The target is a conserved domain protein from Bacteroides fluxus: MCKNLWPEIKMDFEDSPKGILLKQIEYLNNNTQERIWGELVLTNGTDYETKKSLKNDIIPSVEDVCYKLYITARAKGNVRFLLVSVLQEPTKTYPCHLKDEINDIEYKDIENSTDFIKNLETALRSGKVTTLLANLI

The starting design is a 79-residue minibinder: SSSSSSSEALQEFFAALIDAIDAILEQGKYTPEVEEKLERLVEIARANPDIRVSNGIELYGVDEEAKRRLKAALNEVNQ

Folding the sequences together gives this model.
């Protein structure tokens, strides 16, 4: 049995948006026996499309970090569906912004992991995402 | 339309979407069959104005016209 070959890495990864999203991918892959799997894509702020408003617009920049969560079905490997996008500054994990790409709902200025998880749960459990998953499996 | 109809319409919409995507992936290009499936998708959305779907669907390994037509159909759904 191959043991963990990596050095011990001390970080607050589990509370970060990236860490939380990767854990959700792990749950999705395990719960569906990899019939549906997730993919986290790292990109920059220019790929984050924010909802325009008259005030308090987010201004994504090339220095910002953007994570995109896609899902794919094993039977349909040549298509992927964007579920959520996260925007954060390069040197901090919070505050961050979360966009539910399926429902076109944006949660701005998320201050901590508790709020991020609550908003992400709302996005992933939406009727549209639930229905999409049912049709992919 | 009723709330029961709304739930059934959403299921019908996603079934039609997956059906259109399957046809595109199988045929690799925009065909009359694909066109018909995309028209059905739009018809379901027109009958059910609460349906909105992100354009974050990415296809690989197919003709670019088919990708453009899927995107055009989804844009129409979101009107």
């Amino acid at each position: 049995m191959c043991k963990n070959l990596w050095p011990e890495i001390k970080m607050d990864f589990e509370d970060s948006p990236k860490g939380i999203l990767l854990k959700q991918i792990e749950y999705l892959n395990n719960n569906t026996q990899e019939r549906i799997w997730g993919e986290l894509v790292l990109t920059n702020g220019t790929d984050y499309e924010t909802k325009k408003s008259l005030k308090n617009d987010i201004i994504p920049s090339v220095e910002d970090v953007c994570y995109k969560l896609y899902i794919t079905a094993r039977a349909k490997g040549n298509v992927r569906f964007l579920l959520v996008s996260v925007l954060q500054e390069p040197t901090k994990t919070y505050p961050c912004h979360l966009k539910d790409e399926i429902n076109d709902i944006e949660y701005k200025d998320i201050e901590n992991s508790t709020d991020f998880i609550k908003n992400l749960e709302t996005a992933l459990r939406s009727g549209k995402v639930t229905t999409l998953l049912a049709n992919l499996i | 339309s009723s709330s029961s109809s709304s739930s059934e319409a959403l299921q019908e919409f996603f079934a039609a979407l997956i059906d259109a995507i399957d046809a595109i992936l199988e045929q690799g290009k925009y065909t009359p069959e694909v066109e018909e499936k995309l028209e059905r998708l739009v018809e379901i959305a027109r009958a059910n104005p609460d349906i909105r779907v992100s354009n974050g669907i990415e296809l690989y390994g197919v003709d670019e016209e088919a990708k453009r037509r899927l995107k055009a159909a989804l844009n129409e759904v979101n009107q």

The target's site combines a helix bearing Lys128, Thr131, Leu132 and Asn135, a strand running from Val79 to Leu82, and loops bearing Lys76, Asn78 and Glu101. The binder lays its first helix across this surface and pairs a short strand with the target's strand. All structures and outcomes here are computed by structure prediction, with nothing measured in a lab.

What happens with L10M and L25Y? Both swaps lie in the binder's first helix, where Leu10 rests on the target's Lys128 and Thr131, and Leu25 on its Asn78 and Val79.

Prediction: The modelled interaction gets much weaker. Met10 keeps the same partners, while Tyr25 touches only Asn78. The larger ring may fit poorly, but the two effects cannot be separated.

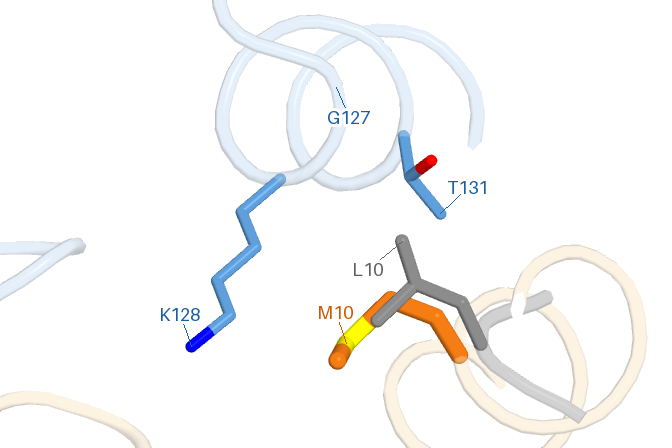
L10M beside the target's Gly127, Lys128 and Thr131, with the old side chain gray, the new one orange and target residues blue. Throughout, dashed lines are the polar contacts of just the one model drawn; the description keeps to bonds found in a majority of the models.

How does D22T fare? Asp22, on the same binder helix, forms a salt bridge with the target's Lys76.

Prediction: The modelled interaction barely changes, and the swap is not kept. Thr22 hydrogen-bonds to Lys76, suggesting that a neutral polar partner can stand in for the charge.

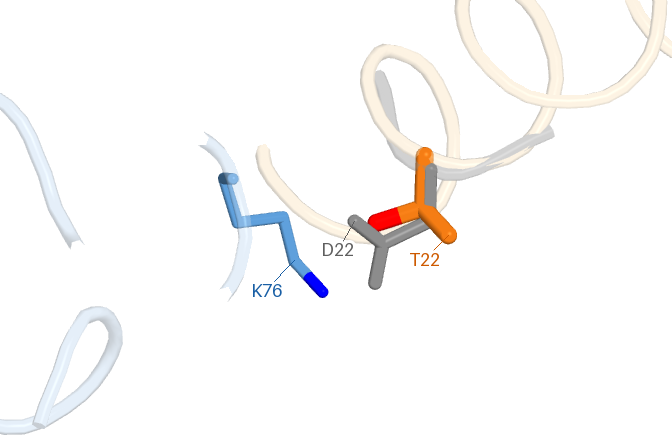
D22T beside the target's Lys76.

What about I21L with R52M? The binder's helical Ile21 lies against the target's Val79 and Phe81, while the backbone of loop residue Arg52 hydrogen-bonds to the target's Lys128.

Prediction: This candidate has a weaker modelled interaction. Both new residues keep those contacts, but the binder's Leu25 loses the target's Val79. Leucine's different branching may disturb nearby packing, though R52M could also contribute.

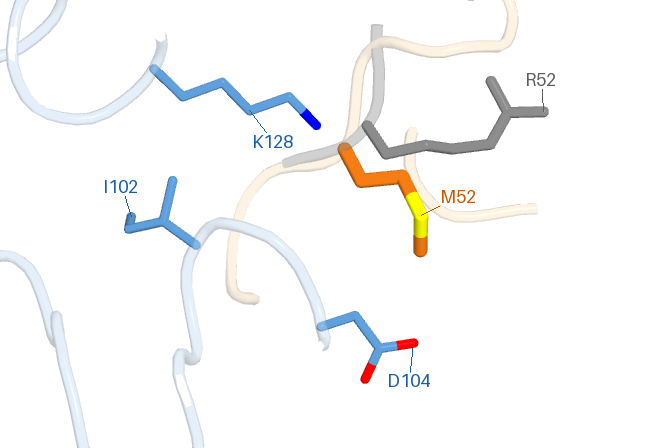
R52M with the target's Ile102, Asp104 and Lys128.

What follows from I18Q, I21A, E58N and L59Q? In the binder's helix, Ile18 touches the target's Lys76, and Ile21 its Val79 and Phe81. In the binder's strand, Leu59 meets Val79, while Glu58 hydrogen-bonds to the target's Tyr70 and holds its Arg80 through backbone pairing and a salt bridge.

Prediction: The modelled interaction weakens greatly, and the binder cannot be placed reliably. Losing three hydrophobic side chains and a charge together probably removes too much support.

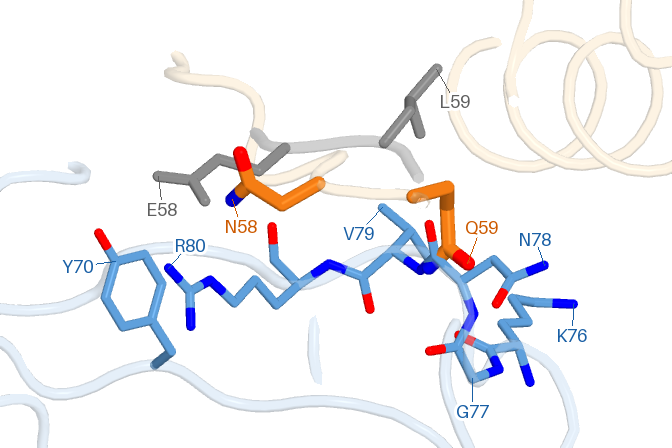
E58N and L59Q, laid onto the earlier design's pose, near the target's Tyr70, Lys76, Val79 and Arg80.

What does I18A do alone? It shortens the binder side chain that leans on the target's Lys76.

Prediction: A much weaker modelled interaction results. Ala18 hardly reaches Lys76, so this position appears to need more bulk.

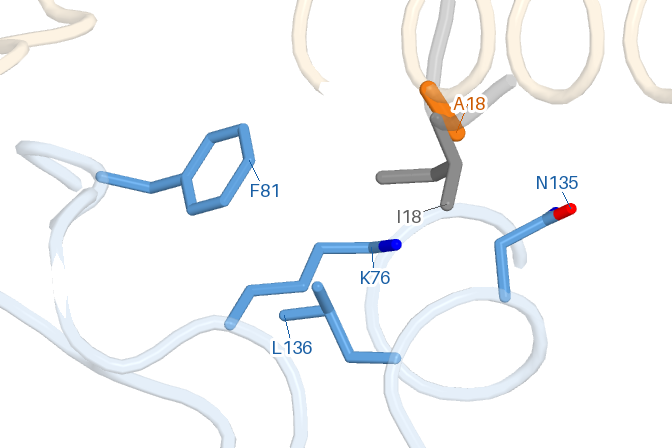
I18A with the target's Lys76, Phe81, Asn135 and Leu136.

Does I51V matter? Ile51, in a binder loop, only grazes the target's Lys128.

Prediction: The modelled interaction stays about the same, and the starting design remains the best so far. Val51 also just brushes Lys128, so the missing carbon probably contributed little.

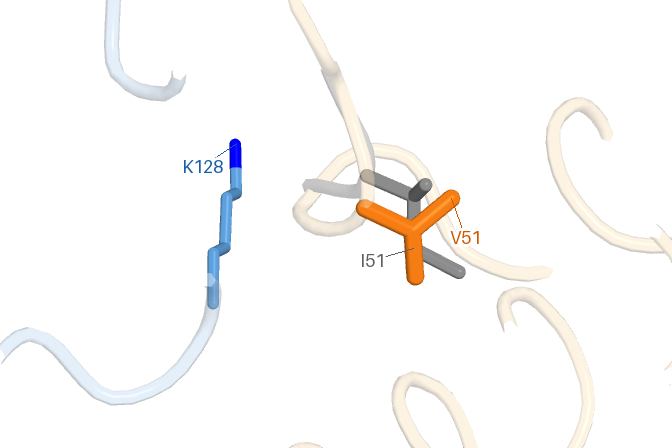
I51V near the target's Lys128.

How do I21L, I51F, Y60G and N78D work together? The binder's Ile21 touches the target's Val79 and Phe81, and Ile51 grazes its Lys128. Tyr60, just past the binder's strand, lies against the target's Asn78 and Arg80 and hydrogen-bonds to both. The binder's own Asn78, in its third helix, has no stable target partner.

Prediction: The modelled interaction becomes far weaker. Leu21 loses Val79, and Gly60 keeps only the backbone bond to the target's Asn78, while Phe51 and Asp78 add no real contact. The lost packing is a plausible cause.

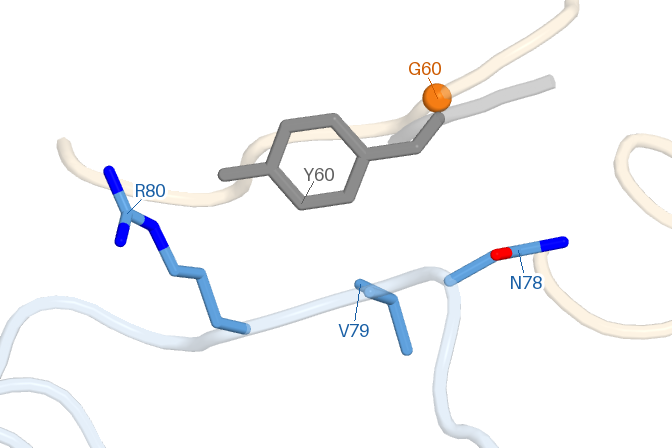
Y60G beside the target's Asn78, Val79 and Arg80.

What comes of L10F, D22A, E58K and Y60N? The binder's Leu10 touches the target's Lys128 and Thr131, Asp22 pairs with its Lys76, and Glu58 and Tyr60 both hold its Arg80.

Prediction: The modelled interaction is much weaker, with no trustworthy binding pose. Lys58 may repel Arg80, and both salt bridges lose their acidic partners, but no swap can be singled out.

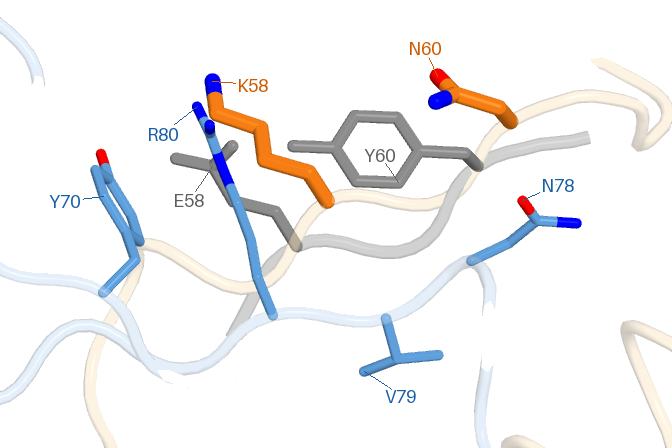
E58K and Y60N with the target's Tyr70, Asn78, Val79 and Arg80.

What about D50Q, V53W, E58V and Y60D? The binder's loop residues Asp50 and Val53 lightly touch the target's Lys128 and Ile102, respectively. Glu58 engages the target's Tyr70 and Arg80, and Tyr60 its Asn78 and Arg80.

Prediction: This combination greatly weakens the modelled interaction. Gln50 has no lasting contact, while Trp53 gains packing against Ile102 and Leu132. Val58 and Asp60 keep their backbone bonds, but the salt bridge, Tyr70 contacts and aromatic packing vanish, probably outweighing that gain.

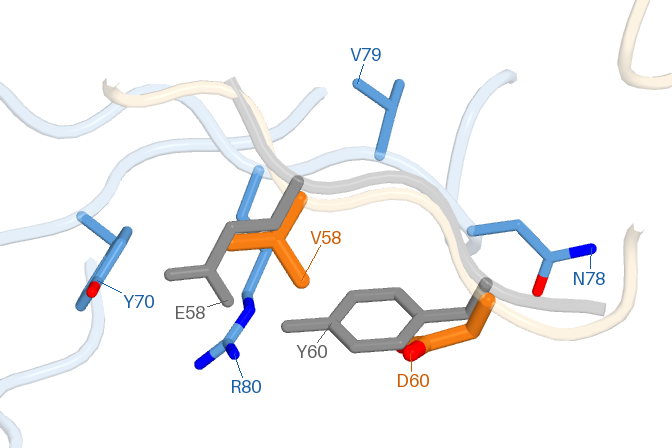
E58V and Y60D with the target's Tyr70, Asn78, Val79 and Arg80.

How does L25D fare? The binder's Leu25 sits against the target's Asn78 and Val79.

Prediction: The modelled interaction drops sharply. Asp25 hydrogen-bonds to Asn78 but gives up the packing, and the binder's Ser54 and Gly56 lose hydrogen bonds to the target's Glu101 and Leu82. A charge here may shift the whole binder.

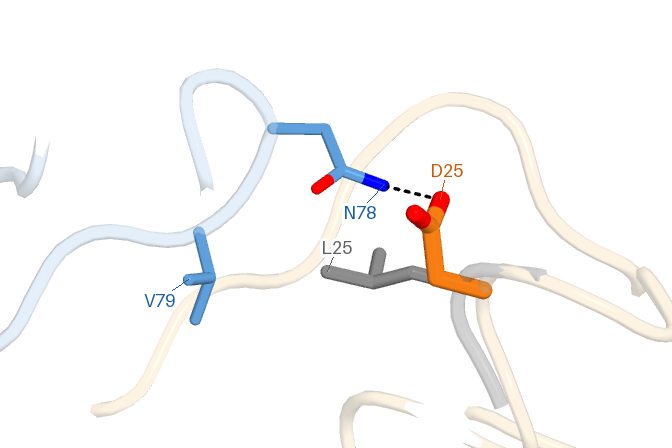
L25D beside the target's Asn78 and Val79.

What does I57M change? Ile57, in the binder's strand, rests on the target's Phe81.

Prediction: It leaves the modelled interaction far weaker. Met57 reaches both Val79 and Phe81, but the binder's Leu25 and Ser54 lose packing against the target's Val79 and Glu101. Isoleucine's branched shape, well suited to strands, may hold this region better.

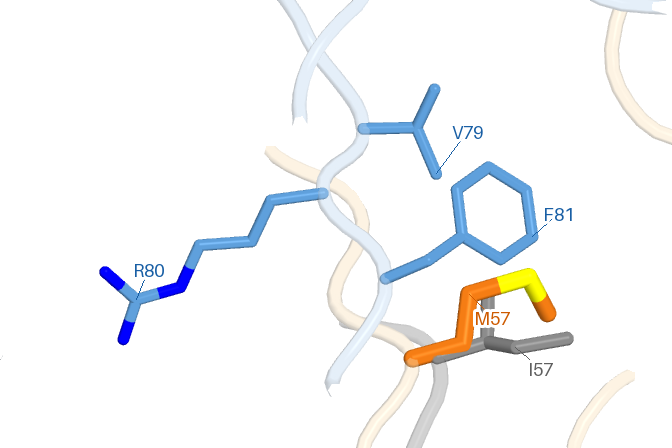
I57M with the target's Val79, Arg80 and Phe81.

What happens with D22P? It replaces the binder's salt-bridge partner for the target's Lys76.

Prediction: The modelled interaction gets much weaker. Pro22 scarcely meets Lys76, and the binder's Leu25 loses the target's Val79. Unlike threonine, proline offers no side-chain hydrogen bond, and it probably distorts the helix.

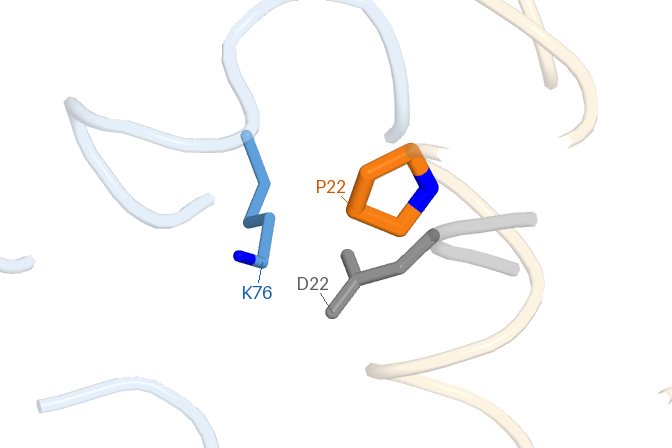
D22P beside the target's Lys76.

How do I18F, R52P, S54G and Y60F combine? The binder's Ile18 touches the target's Lys76, Arg52 bonds to its Lys128, Ser54 to its Glu101, and Tyr60 holds its Asn78 and Arg80.

Prediction: The modelled interaction gets stronger, and this becomes the best design so far. Phe18 reaches Lys76, Phe81, Leu132, Asn135 and Leu136. Pro52 retains the backbone bond, Gly54 pairs with the backbone of the target's Ile102, and Phe60 keeps its packing and backbone bond. Phe18 filling a largely hydrophobic pocket is a likely explanation, though it is not tested alone.

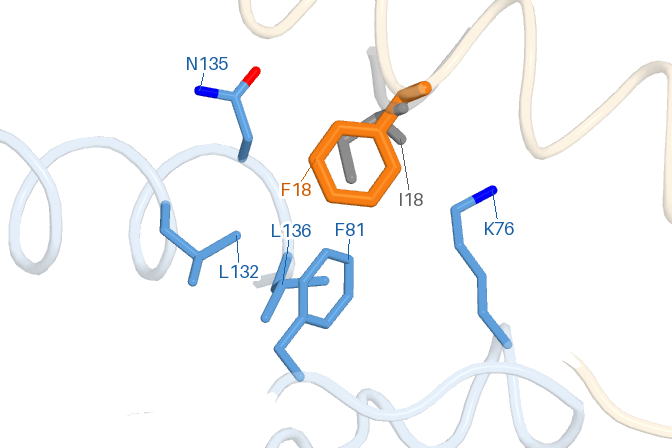
I18F with the target's Lys76, Phe81, Leu132, Asn135 and Leu136.

What does N55I do to this design? Asn55, in the loop before the binder's strand, makes no consistent target contact.

Prediction: The modelled interaction weakens, so Asn55 stays. Ile55 only skims the target's Phe81. Asparagine may better suit the loop's turn, but the contacts do not settle this.

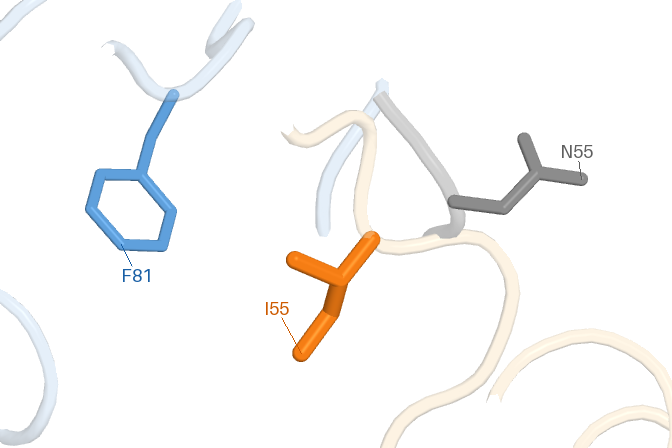
N55I near the target's Phe81.

Does L70F make a difference? Leu70, in the binder's third helix, has no persistent contact with the target.

Prediction: A stronger modelled interaction makes this the best design so far. Phe70 has no persistent contact either, and the binder's Gly54 loses its bond to the target's Ile102. The contacts do not explain the gain, which might come from packing within the binder.

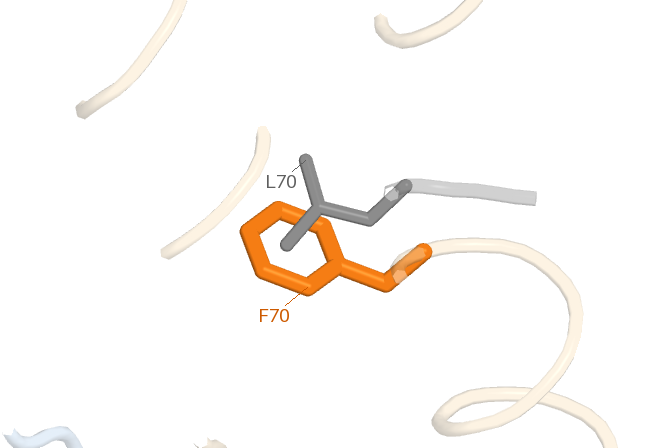
L70F, with no target residue close enough to be drawn.

What about V53K with G56T? The binder's loop residue Val53 now lies against the target's Ile102, and Gly56 in its strand pairs with the backbone of the target's Leu82.

Prediction: The modelled interaction grows stronger, and both swaps are kept. Lys53 only grazes the target's Lys128. Thr56 keeps the backbone bond and adds packing against Leu82, while the binder's Pro52 settles against the target's Asn103 and Lys128. Threonine's preference for strands may help, though the swaps are not tested separately.

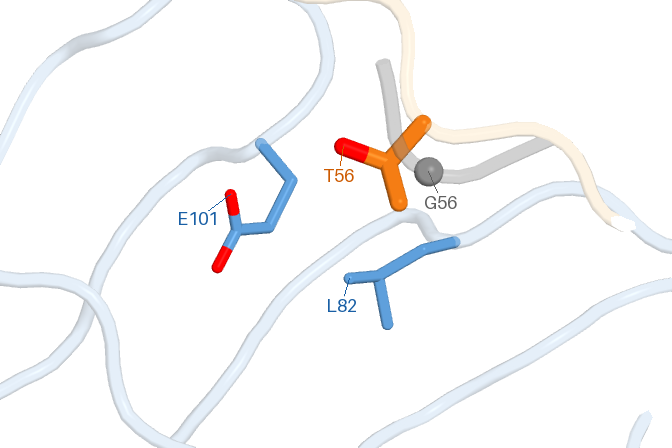
G56T with the target's Leu82 and Glu101.

The best design overall carries I18F, R52P, V53K, S54G, G56T, Y60F and L70F, and has a confidently modelled interface and a far stronger predicted interaction than the start: SSSSSSSEALQEFFAALFDAIDAILEQGKYTPEVEEKLERLVEIARANPDIPKGNTIELFGVDEEAKRRFKAALNEVNQ

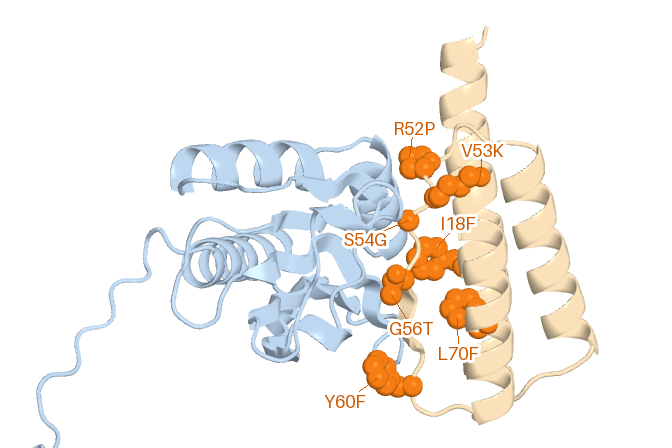
The final complex, with the target pale blue, the binder pale orange and side chains that differ from the start as orange spheres.

The predictions favor a binder helix with a hydrophobic face: Leu10 and Phe14 against the target's helix, a large side chain such as Phe18 between its Lys76, Phe81 and Leu132, Ile21 on its Val79 and Phe81, and Leu25 by its Asn78. Binder position 22 suits a polar partner for Lys76, either aspartate or threonine.

They also favor backbone pairing along the target's Asn78 to Leu82, with the binder's Thr56, Ile57 and Leu59 packing alongside, an acidic Glu58 facing Arg80 and Tyr70, and an aromatic ring at 60. The preceding binder loop, with Pro52, Gly54 and Asn55, holds the target's Lys128 and Ile102.

They disfavor alanine at binder position 18, proline at 22, aspartate at 25, isoleucine at 55 and methionine at 57. Removing the acid at 58 or the ring at 60 also looks costly, although that evidence comes only from combined swaps.